# Recognizing an edge strand of Immunity protein 50

A histidine stands near one end of an exposed strand in Immunity protein 50, part of a Pseudomonas polymorphic toxin system. Its ring is flat yet polar, able both to stack against other side chains and to form hydrogen bonds. The binder considered here is a 63-residue miniprotein. All structures and binding effects described are computational predictions, not measurements.

Target sequence: MKHWNDLDGTIFFNKLFKQPVEIGKAYIHSLRIENDNNDLGIGFDIPEFPECLPEKWKDKGYNACRIGLTCSEISDLKIINLPIREVFLITIKQENEYFFLAAKSKNASIEFKTRWLSLSGPSVYMNCPGPEDYDWSDEI

Starting binder: MRERIRLSPDQPLIVELRYNPRRRRWTIDARLPSGDSPPKSVRVETDPASLSEDLDAAIRALI

Co-folded model of the target and the binder:
Amino acid sequence: MKHWNDLDGTIFFNKLFKQPVEIGKAYIHSLRIENDNNDLGIGFDIPEFPECLPEKWKDKGYNACRIGLTCSEISDLKIINLPIREVFLITIKQENEYFFLAAKSKNASIEFKTRWLSLSGPSVYMNCPGPEDYDWSDEI
Amino acid sequence: MRERIRLSPDQPLIVELRYNPRRRRWTIDARLPSGDSPPKSVRVETDPASLSEDLDAAIRALI
């Protein structure tokens, strides 16, 4: 898959961006694993910001954008050095009945297969600058 | 330094990791699903560098 727009759950997402948004760099801000149901939730900060803001979001100083993935019937979950605050490269491949998701950073990796995959969000917030702010130019 | 976390359907578990940018720390919230007894849970706040070790310790403390 090439764009976040290609996923299910993107009706709202598609209204907020004028161009398709490529799947690529992200920071991970949350991970929820419920192994009893084989469910996984993962949250990303992405470098793109909505171009077509709803009126309620205008003039609020928002400068950061989040999306989430809701994954059901996951398998083969592998986590190496859990998600620290560094940039990940996200890839999603569709293989017959499953999606294969990989999130890889310099020091960490999260990989799994999922039967069902949908996008949630986006949402926006104000990210106040600090020493550990995002650096989208970091090498992976 | 490689640590692999494998979650099994035979060991019911809910794990939630959330980053707090104001505190610059992760919250680990690990729980056993409800059963006949009160839910058993562990909540830990940790630095990014310690996240893998503290998650492993939290899971081991539950099981």

The histidine is the target's His29. The binder's first strand pairs with the target backbone from there to Asn35, while its second strand and helix meet a target loop spanning Asn81 to Arg85. Each variant mutates the best binder so far, called the parent, and is compared with it.

## 1. Val15→Leu/Tyr19→His/Leu55→Phe

With Val15→Leu/Tyr19→His/Leu55→Phe in place, binding is expected to decrease relative to the parent. In the parent, Val15 and Tyr19 pair through their backbones with the target's Ile33 and His29. The tyrosine also packs against target His29 and Arg85, and the helical Leu55 meets target Leu82. The variant cannot be placed reliably, so no single mutation can be blamed, and all three are dropped.

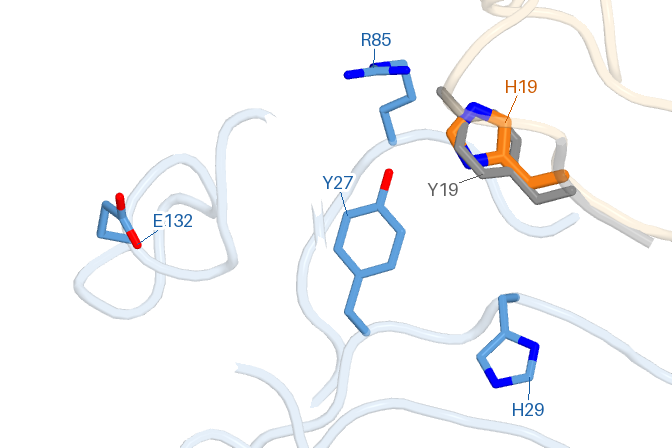
Tyr19→His near the target's Tyr27, His29, Arg85 and Glu132, with the old side chain gray, the new one orange and target residues blue. In every panel, a dashed line is a polar contact in that particular model; some don't hold up in repeat predictions, and the text doesn't count them.

## 2. Tyr19→Gly/Arg24→Met/Leu55→Ile

The Tyr19→Gly/Arg24→Met/Leu55→Ile combination leaves predicted affinity about unchanged. Glycine keeps the backbone bond to target His29 but gives up the ring's packing, and Ile55 loses steady contact with the target. Meanwhile Met24, replacing a second-strand arginine that only grazed the target, settles against its Arg85. The binder's Trp26 trades target Pro83 for packing and a hydrogen bond at Leu82. Gains may offset losses, and the parent stays.

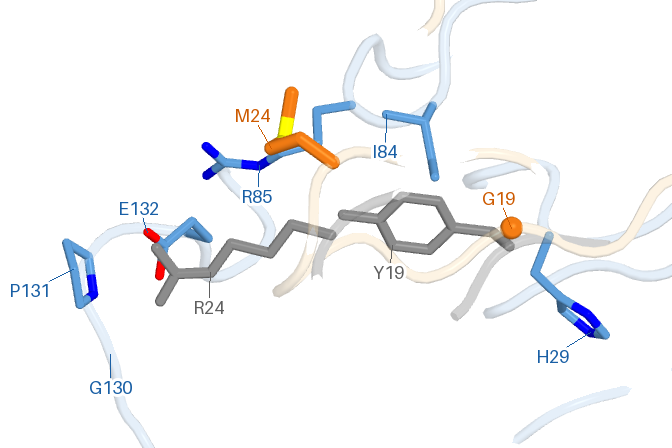
Arg24→Met and Tyr19→Gly, with the target's His29, Ile84, Arg85 and Glu132.

## 3. Glu16→Arg/Arg31→Asn

For Glu16→Arg/Arg31→Asn, the computed verdict is detrimental. The parent's Glu16 forms a salt bridge with target Arg32, a residue that also lies near the binder's Arg31. Asparagine removes one like charge, but Arg16 introduces another where there was attraction. That reversal is a plausible cause, although no dependable structure emerges to support it. The pair is discarded.

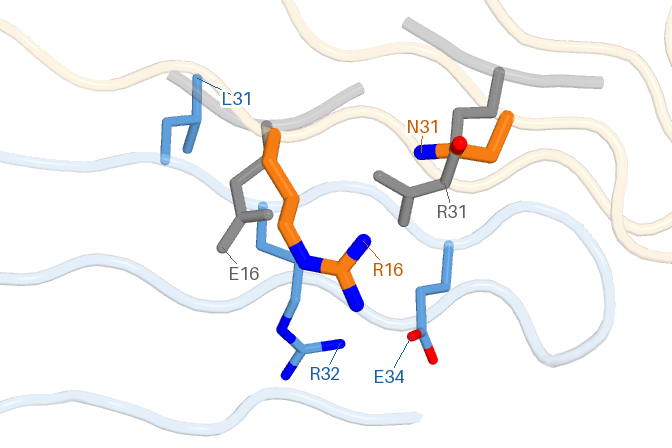
Glu16→Arg and Arg31→Asn beside the target's Leu31, Arg32 and Glu34.

## 4. Glu3→Ile/Trp26→Phe/Pro48→Glu

According to the prediction, Glu3→Ile/Trp26→Phe/Pro48→Glu makes the binder much worse at holding the target. Glu3 makes only glancing contact in the parent, but Trp26 rests against the target's His29, Pro83 and Ile84, and Pro48 in the helix also covers Ile84. A smaller ring and a new charge could both weaken this largely nonpolar contact. The variant's position is uncertain, and the parent is retained.

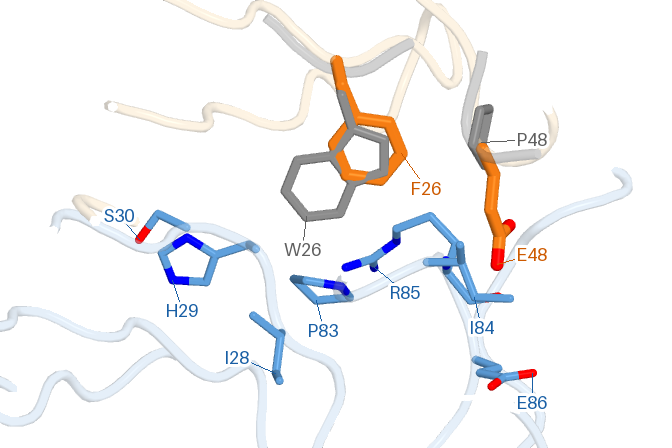
Trp26→Phe and Pro48→Glu laid onto the parent's pose, near the target's His29, Pro83, Ile84 and Arg85.

## 5. Pro9→Glu/Pro12→Glu

For binding to the target, Pro9→Glu/Pro12→Glu is predicted to be strongly detrimental. Pro9 lies in a loop and brushes target Asn35, while Pro12, early in the first strand, packs against target Asp36. The model finds no convincing arrangement for the variant. Two added carboxylates near an aspartate suggest repulsion, though losing two rigid prolines may also matter. Neither mutation is kept.

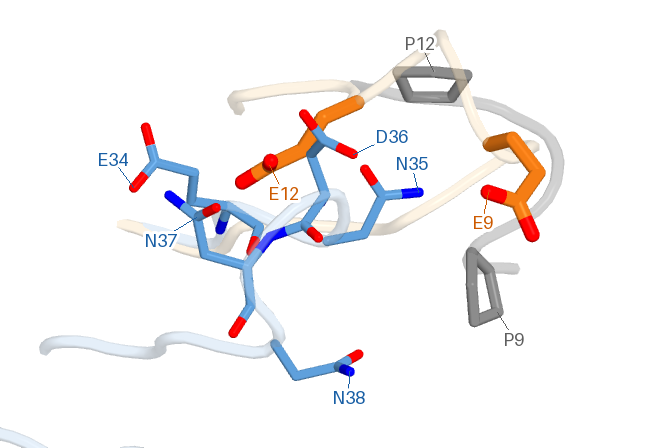
Pro12→Glu and Pro9→Glu overlaid on the parent's pose, with the target's Glu34, Asn35 and Asp36.

## 6. Pro12→Arg

Swapping in Pro12→Arg is expected to yield a stronger binder. Arginine preserves the packing against target Asp36 and adds a salt bridge to it, which apparently outweighs a lost hydrogen bond between the binder's Ser8 and target Asn35. Together with the preceding variant, this suggests that charge matters more here than proline's rigidity. The variant becomes the parent.

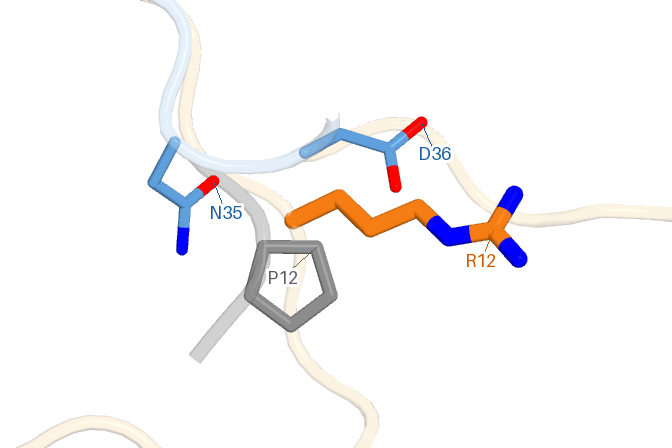
Pro12→Arg next to the target's Asn35 and Asp36.

## 7. Ile14→Leu/Ser52→Asn/Leu55→Phe

Once Ile14→Leu/Ser52→Asn/Leu55→Phe is introduced, binding is expected to increase over the parent. Leu14 lies against target Glu34 as isoleucine did. The clearer change is in the helix, where Ser52 and Leu55 make only marginal contact in this parent. The longer Asn52 packs against the target's Asn81 and Leu82 and hydrogen-bonds to the Leu82 backbone. Phe55 and the binder's Leu17 also close on that leucine.

Better burial of Leu82 is a likely explanation, but the credit belongs to the set. All three are carried forward, including the Phe55 that was dropped with its companions in variant 1.

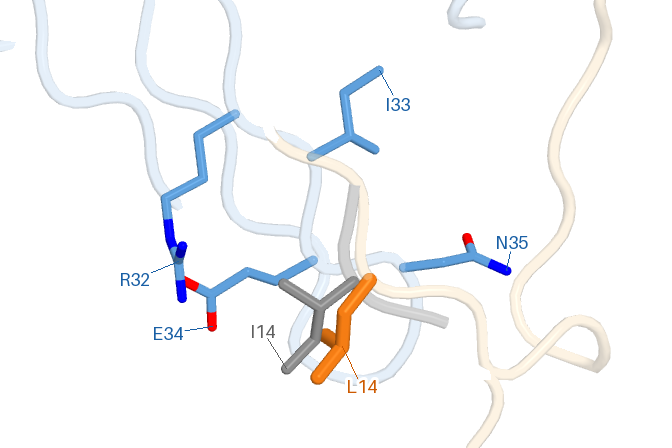
Ile14→Leu alongside the target's Arg32, Ile33, Glu34 and Asn35.

## 8. Tyr19→Asn

The Tyr19→Asn mutation severely compromises predicted affinity. Asparagine retains the backbone bond and packing at target His29, but leaves Arg85 for Ile84, hydrogen-bonding to its backbone. The binder shifts: its Trp26 gains hydrogen bonds to the target loop, while its Leu17 and Pro21 lose the target's Leu82 and Tyr125. Since glycine was tolerated in variant 2, albeit with other changes, the harm may come partly from a polar group favoring a poorer fit. Tyrosine stays.

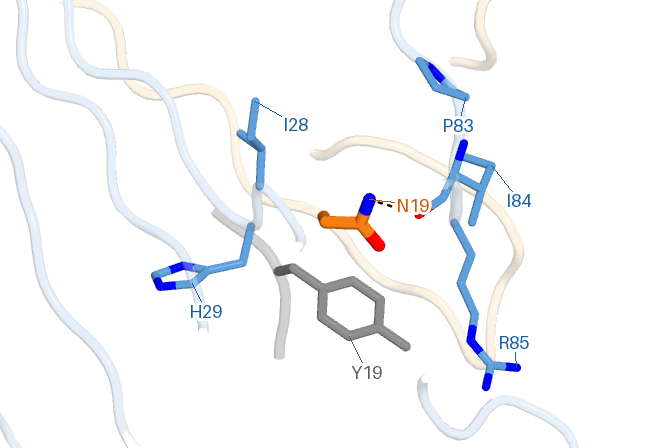
Tyr19→Asn among the target's Ile28, His29, Pro83, Ile84 and Arg85.

## 9. Tyr19→Trp/Pro33→Arg

The computed verdict on Tyr19→Trp/Pro33→Arg is strongly beneficial. Tryptophan keeps the tyrosine's contacts with the target's His29 and Arg85 while offering them a broader aromatic face. On the second strand, Arg33 replaces a proline with no lasting contact and forms a second salt bridge to target Asp36. The binder's Leu17 also gains target Pro83, though a few peripheral contacts disappear. Either mutation could drive the gain, and both pass into the new parent.

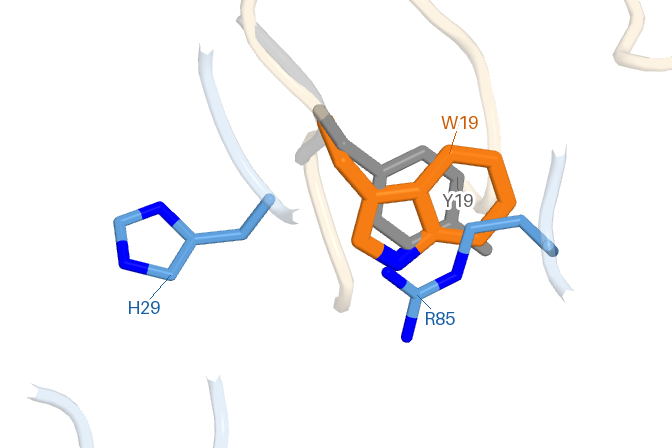
Tyr19→Trp with the target's His29 and Arg85.

## 10. Arg24→Phe/Pro48→Phe

According to the model, Arg24→Phe/Pro48→Phe greatly weakens the hold on the target. In this parent, Arg24 forms a salt bridge with target Asp133, a contact it lacked when replaced in variant 2. Phe24 loses that bridge and scarcely reaches target Glu132. Phe48 packs against the same glutamate, whereas proline skimmed the target's Ile84 and Arg85. Nonpolar rings seem poorly suited to this acidic loop, and the pair is set aside.

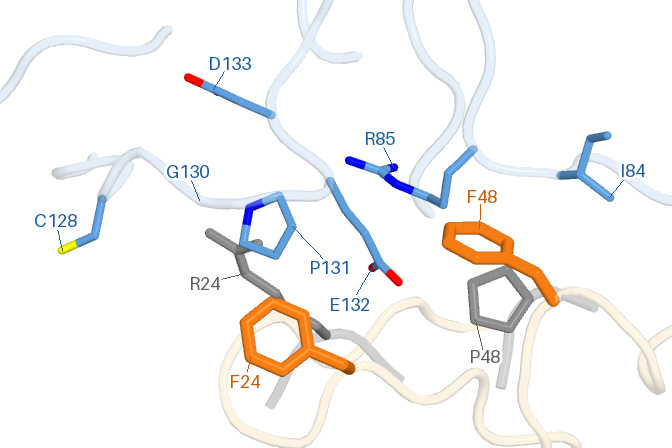
Arg24→Phe and Pro48→Phe near the target's Ile84, Arg85, Glu132 and Asp133.

## 11. Leu17→Gln/Arg24→Asn/Phe55→Tyr

Leu17→Gln/Arg24→Asn/Phe55→Tyr is predicted to be highly detrimental to binding. The parent's Leu17 pairs with the backbone of target Leu31 and nestles among the target's Leu31, Leu82 and Pro83, with Phe55 also covering Leu82. The mutations bring an amide and a hydroxyl to this hydrophobic cluster and remove the charge that paired with target Asp133. Any of these could contribute, and the variant has no trustworthy pose. The parent stands.

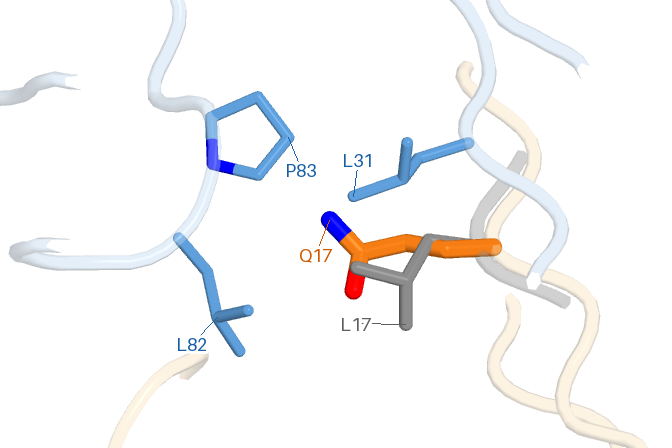
Leu17→Gln placed on the parent's pose, with the target's Leu31, Leu82 and Pro83.

## 12. Trp26→Phe

Swapping in Trp26→Phe leaves a weaker binder in the prediction. This isolates one mutation from variant 4. Tryptophan spans the target's His29, Pro83 and Arg85, whereas phenylalanine keeps Arg85 and picks up Ile84 but loses the other two. The larger ring seems necessary to bridge the target's strand and loop, so it is retained.

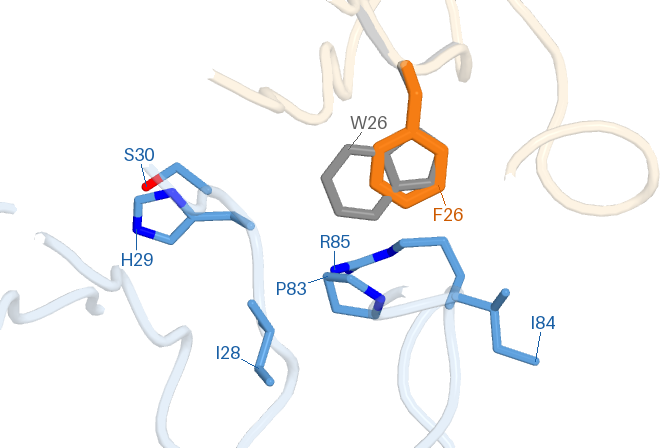
Trp26→Phe facing the target's His29, Pro83, Ile84 and Arg85.

## 13. Arg18→Asp

With Arg18→Asp, binding is expected to stay level with the parent. Although position 18 belongs to the pairing strand, neither side chain does more than brush the target's His29 and Ser30, which probably explains why a charge reversal matters so little. The binder's Leu17 loses contact with target Pro83 at no evident cost. The mutation is not adopted.

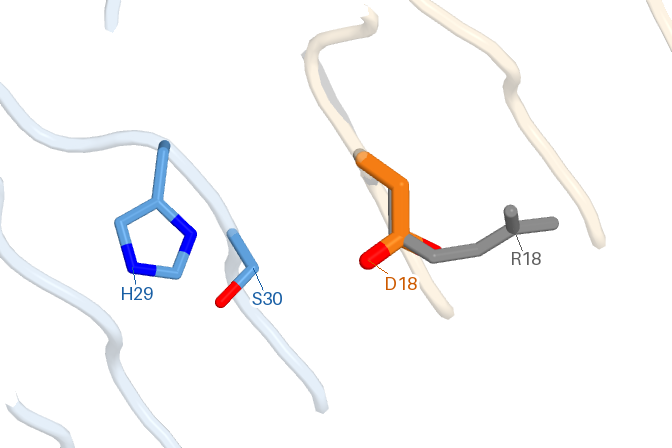
Arg18→Asp beside the target's His29 and Ser30.

## 14. Leu7→Asn/Leu17→Glu

The Leu7→Asn/Leu17→Glu pair sharply reduces predicted affinity. Leu7 is a loop residue with only slight contact at target Asn35, so suspicion falls on Glu17, which would bring a charge among the target's Leu31, Leu82 and Pro83. This agrees with variant 11, but neither variant changes position 17 alone or gives a reliable structure. Both leucines remain.

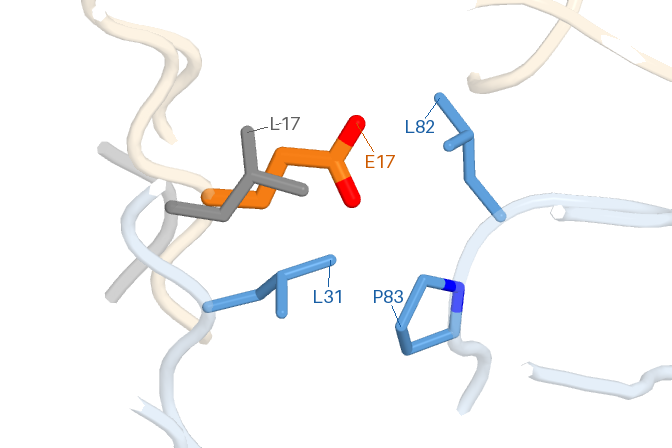
Leu17→Glu with the target's Leu31, Leu82 and Pro83.

## 15. Ser8→Gly/Val15→Ile/Thr46→Val

For Ser8→Gly/Val15→Ile/Thr46→Val, the computed verdict is inconsequential. Positions 8 and 46 make no sustained target contact before or after. Isoleucine, β-branched like valine and well suited to a strand, preserves the backbone bond to target Ile33. A new hydrogen bond from the binder's Arg24 to the backbone of target Cys128 brings no clear benefit, and the parent is unchanged.

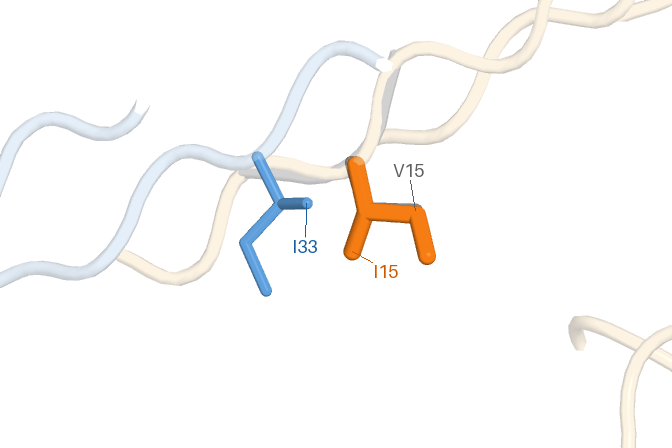
Val15→Ile opposite the target's Ile33.

## 16. Leu13→Thr/Trp19→Gln

According to the prediction, Leu13→Thr/Trp19→Gln makes the binder far worse at holding the target. Thr13 keeps the leucine's backbone bonds to target Asn35. Gln19 remains at target His29 but exchanges packing on Arg85 for contacts with Tyr27 and Ile84, adding hydrogen bonds to Tyr27 and the Ile28 and Arg85 backbones. The binder moves, pulling its Leu17 from the target's Leu82 and Pro83 and its Arg24 from target Asp133. As with Asn19, new polar bonds seem to come at the expense of the wider fit. The pair is dropped.

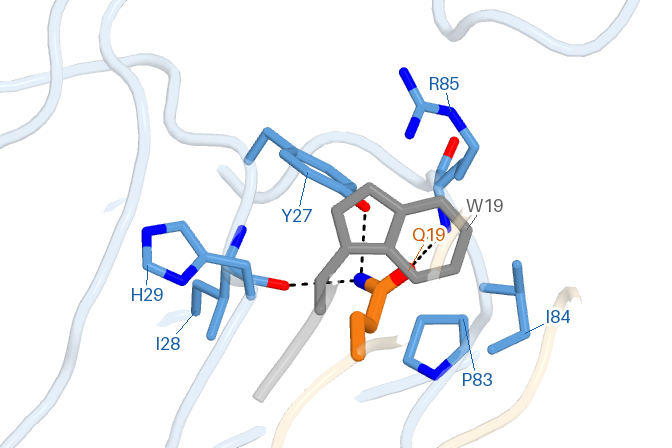
Trp19→Gln among the target's Tyr27, Ile28, His29, Ile84 and Arg85.

## The resulting binder

The best design is variant 9, which carries Pro12→Arg/Ile14→Leu/Tyr19→Trp/Pro33→Arg/Ser52→Asn/Leu55→Phe. Its interface is modelled with confidence, and it is predicted to bind far better than the starting design.

Final binder: MRERIRLSPDQRLLVELRWNPRRRRWTIDARLRSGDSPPKSVRVETDPASLNEDFDAAIRALI

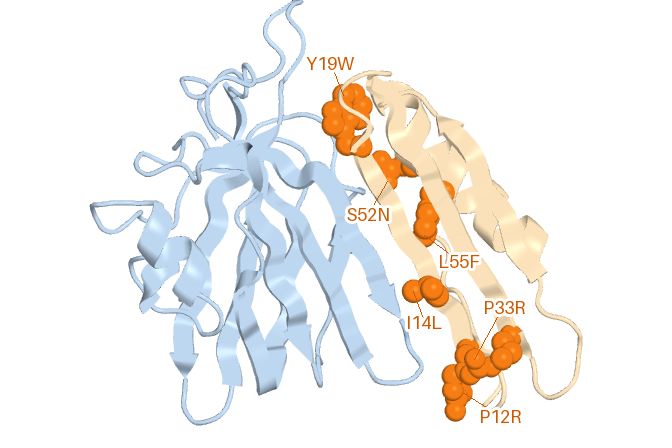
The whole final complex, with the target pale blue, the binder pale orange and side chains that differ from the start as orange spheres.

## What the target asks of a binder

The predictions favor a strand whose backbone, at binder positions 13, 15, 17 and 19, pairs with the target's Asn35, Ile33, Leu31 and His29. Around that histidine and target Arg85 they favor broad aromatic rings, with tryptophan at binder positions 19 and 26. Target Leu82 appears best enclosed by the binder's Leu17, Leu51 and Phe55, with Asn52 bonding to its backbone.

Complementary charges flank this core: binder arginines at 12 and 33 face target Asp36, another at 24 faces target Asp133, and Glu16 lies against target Arg32. Binder positions 8, 18 and 46 tolerate the changes tried.

The models argue most directly against asparagine at binder position 19 and a smaller ring at 26. Combined mutations also caution against glutamine at 19, polar residues at 17, acids near target Asp36, a positive charge facing target Arg32 and phenylalanines beside the target's acidic loop. Extra hydrogen bonds are not favored when they displace the packing that holds the rest of the binder in position.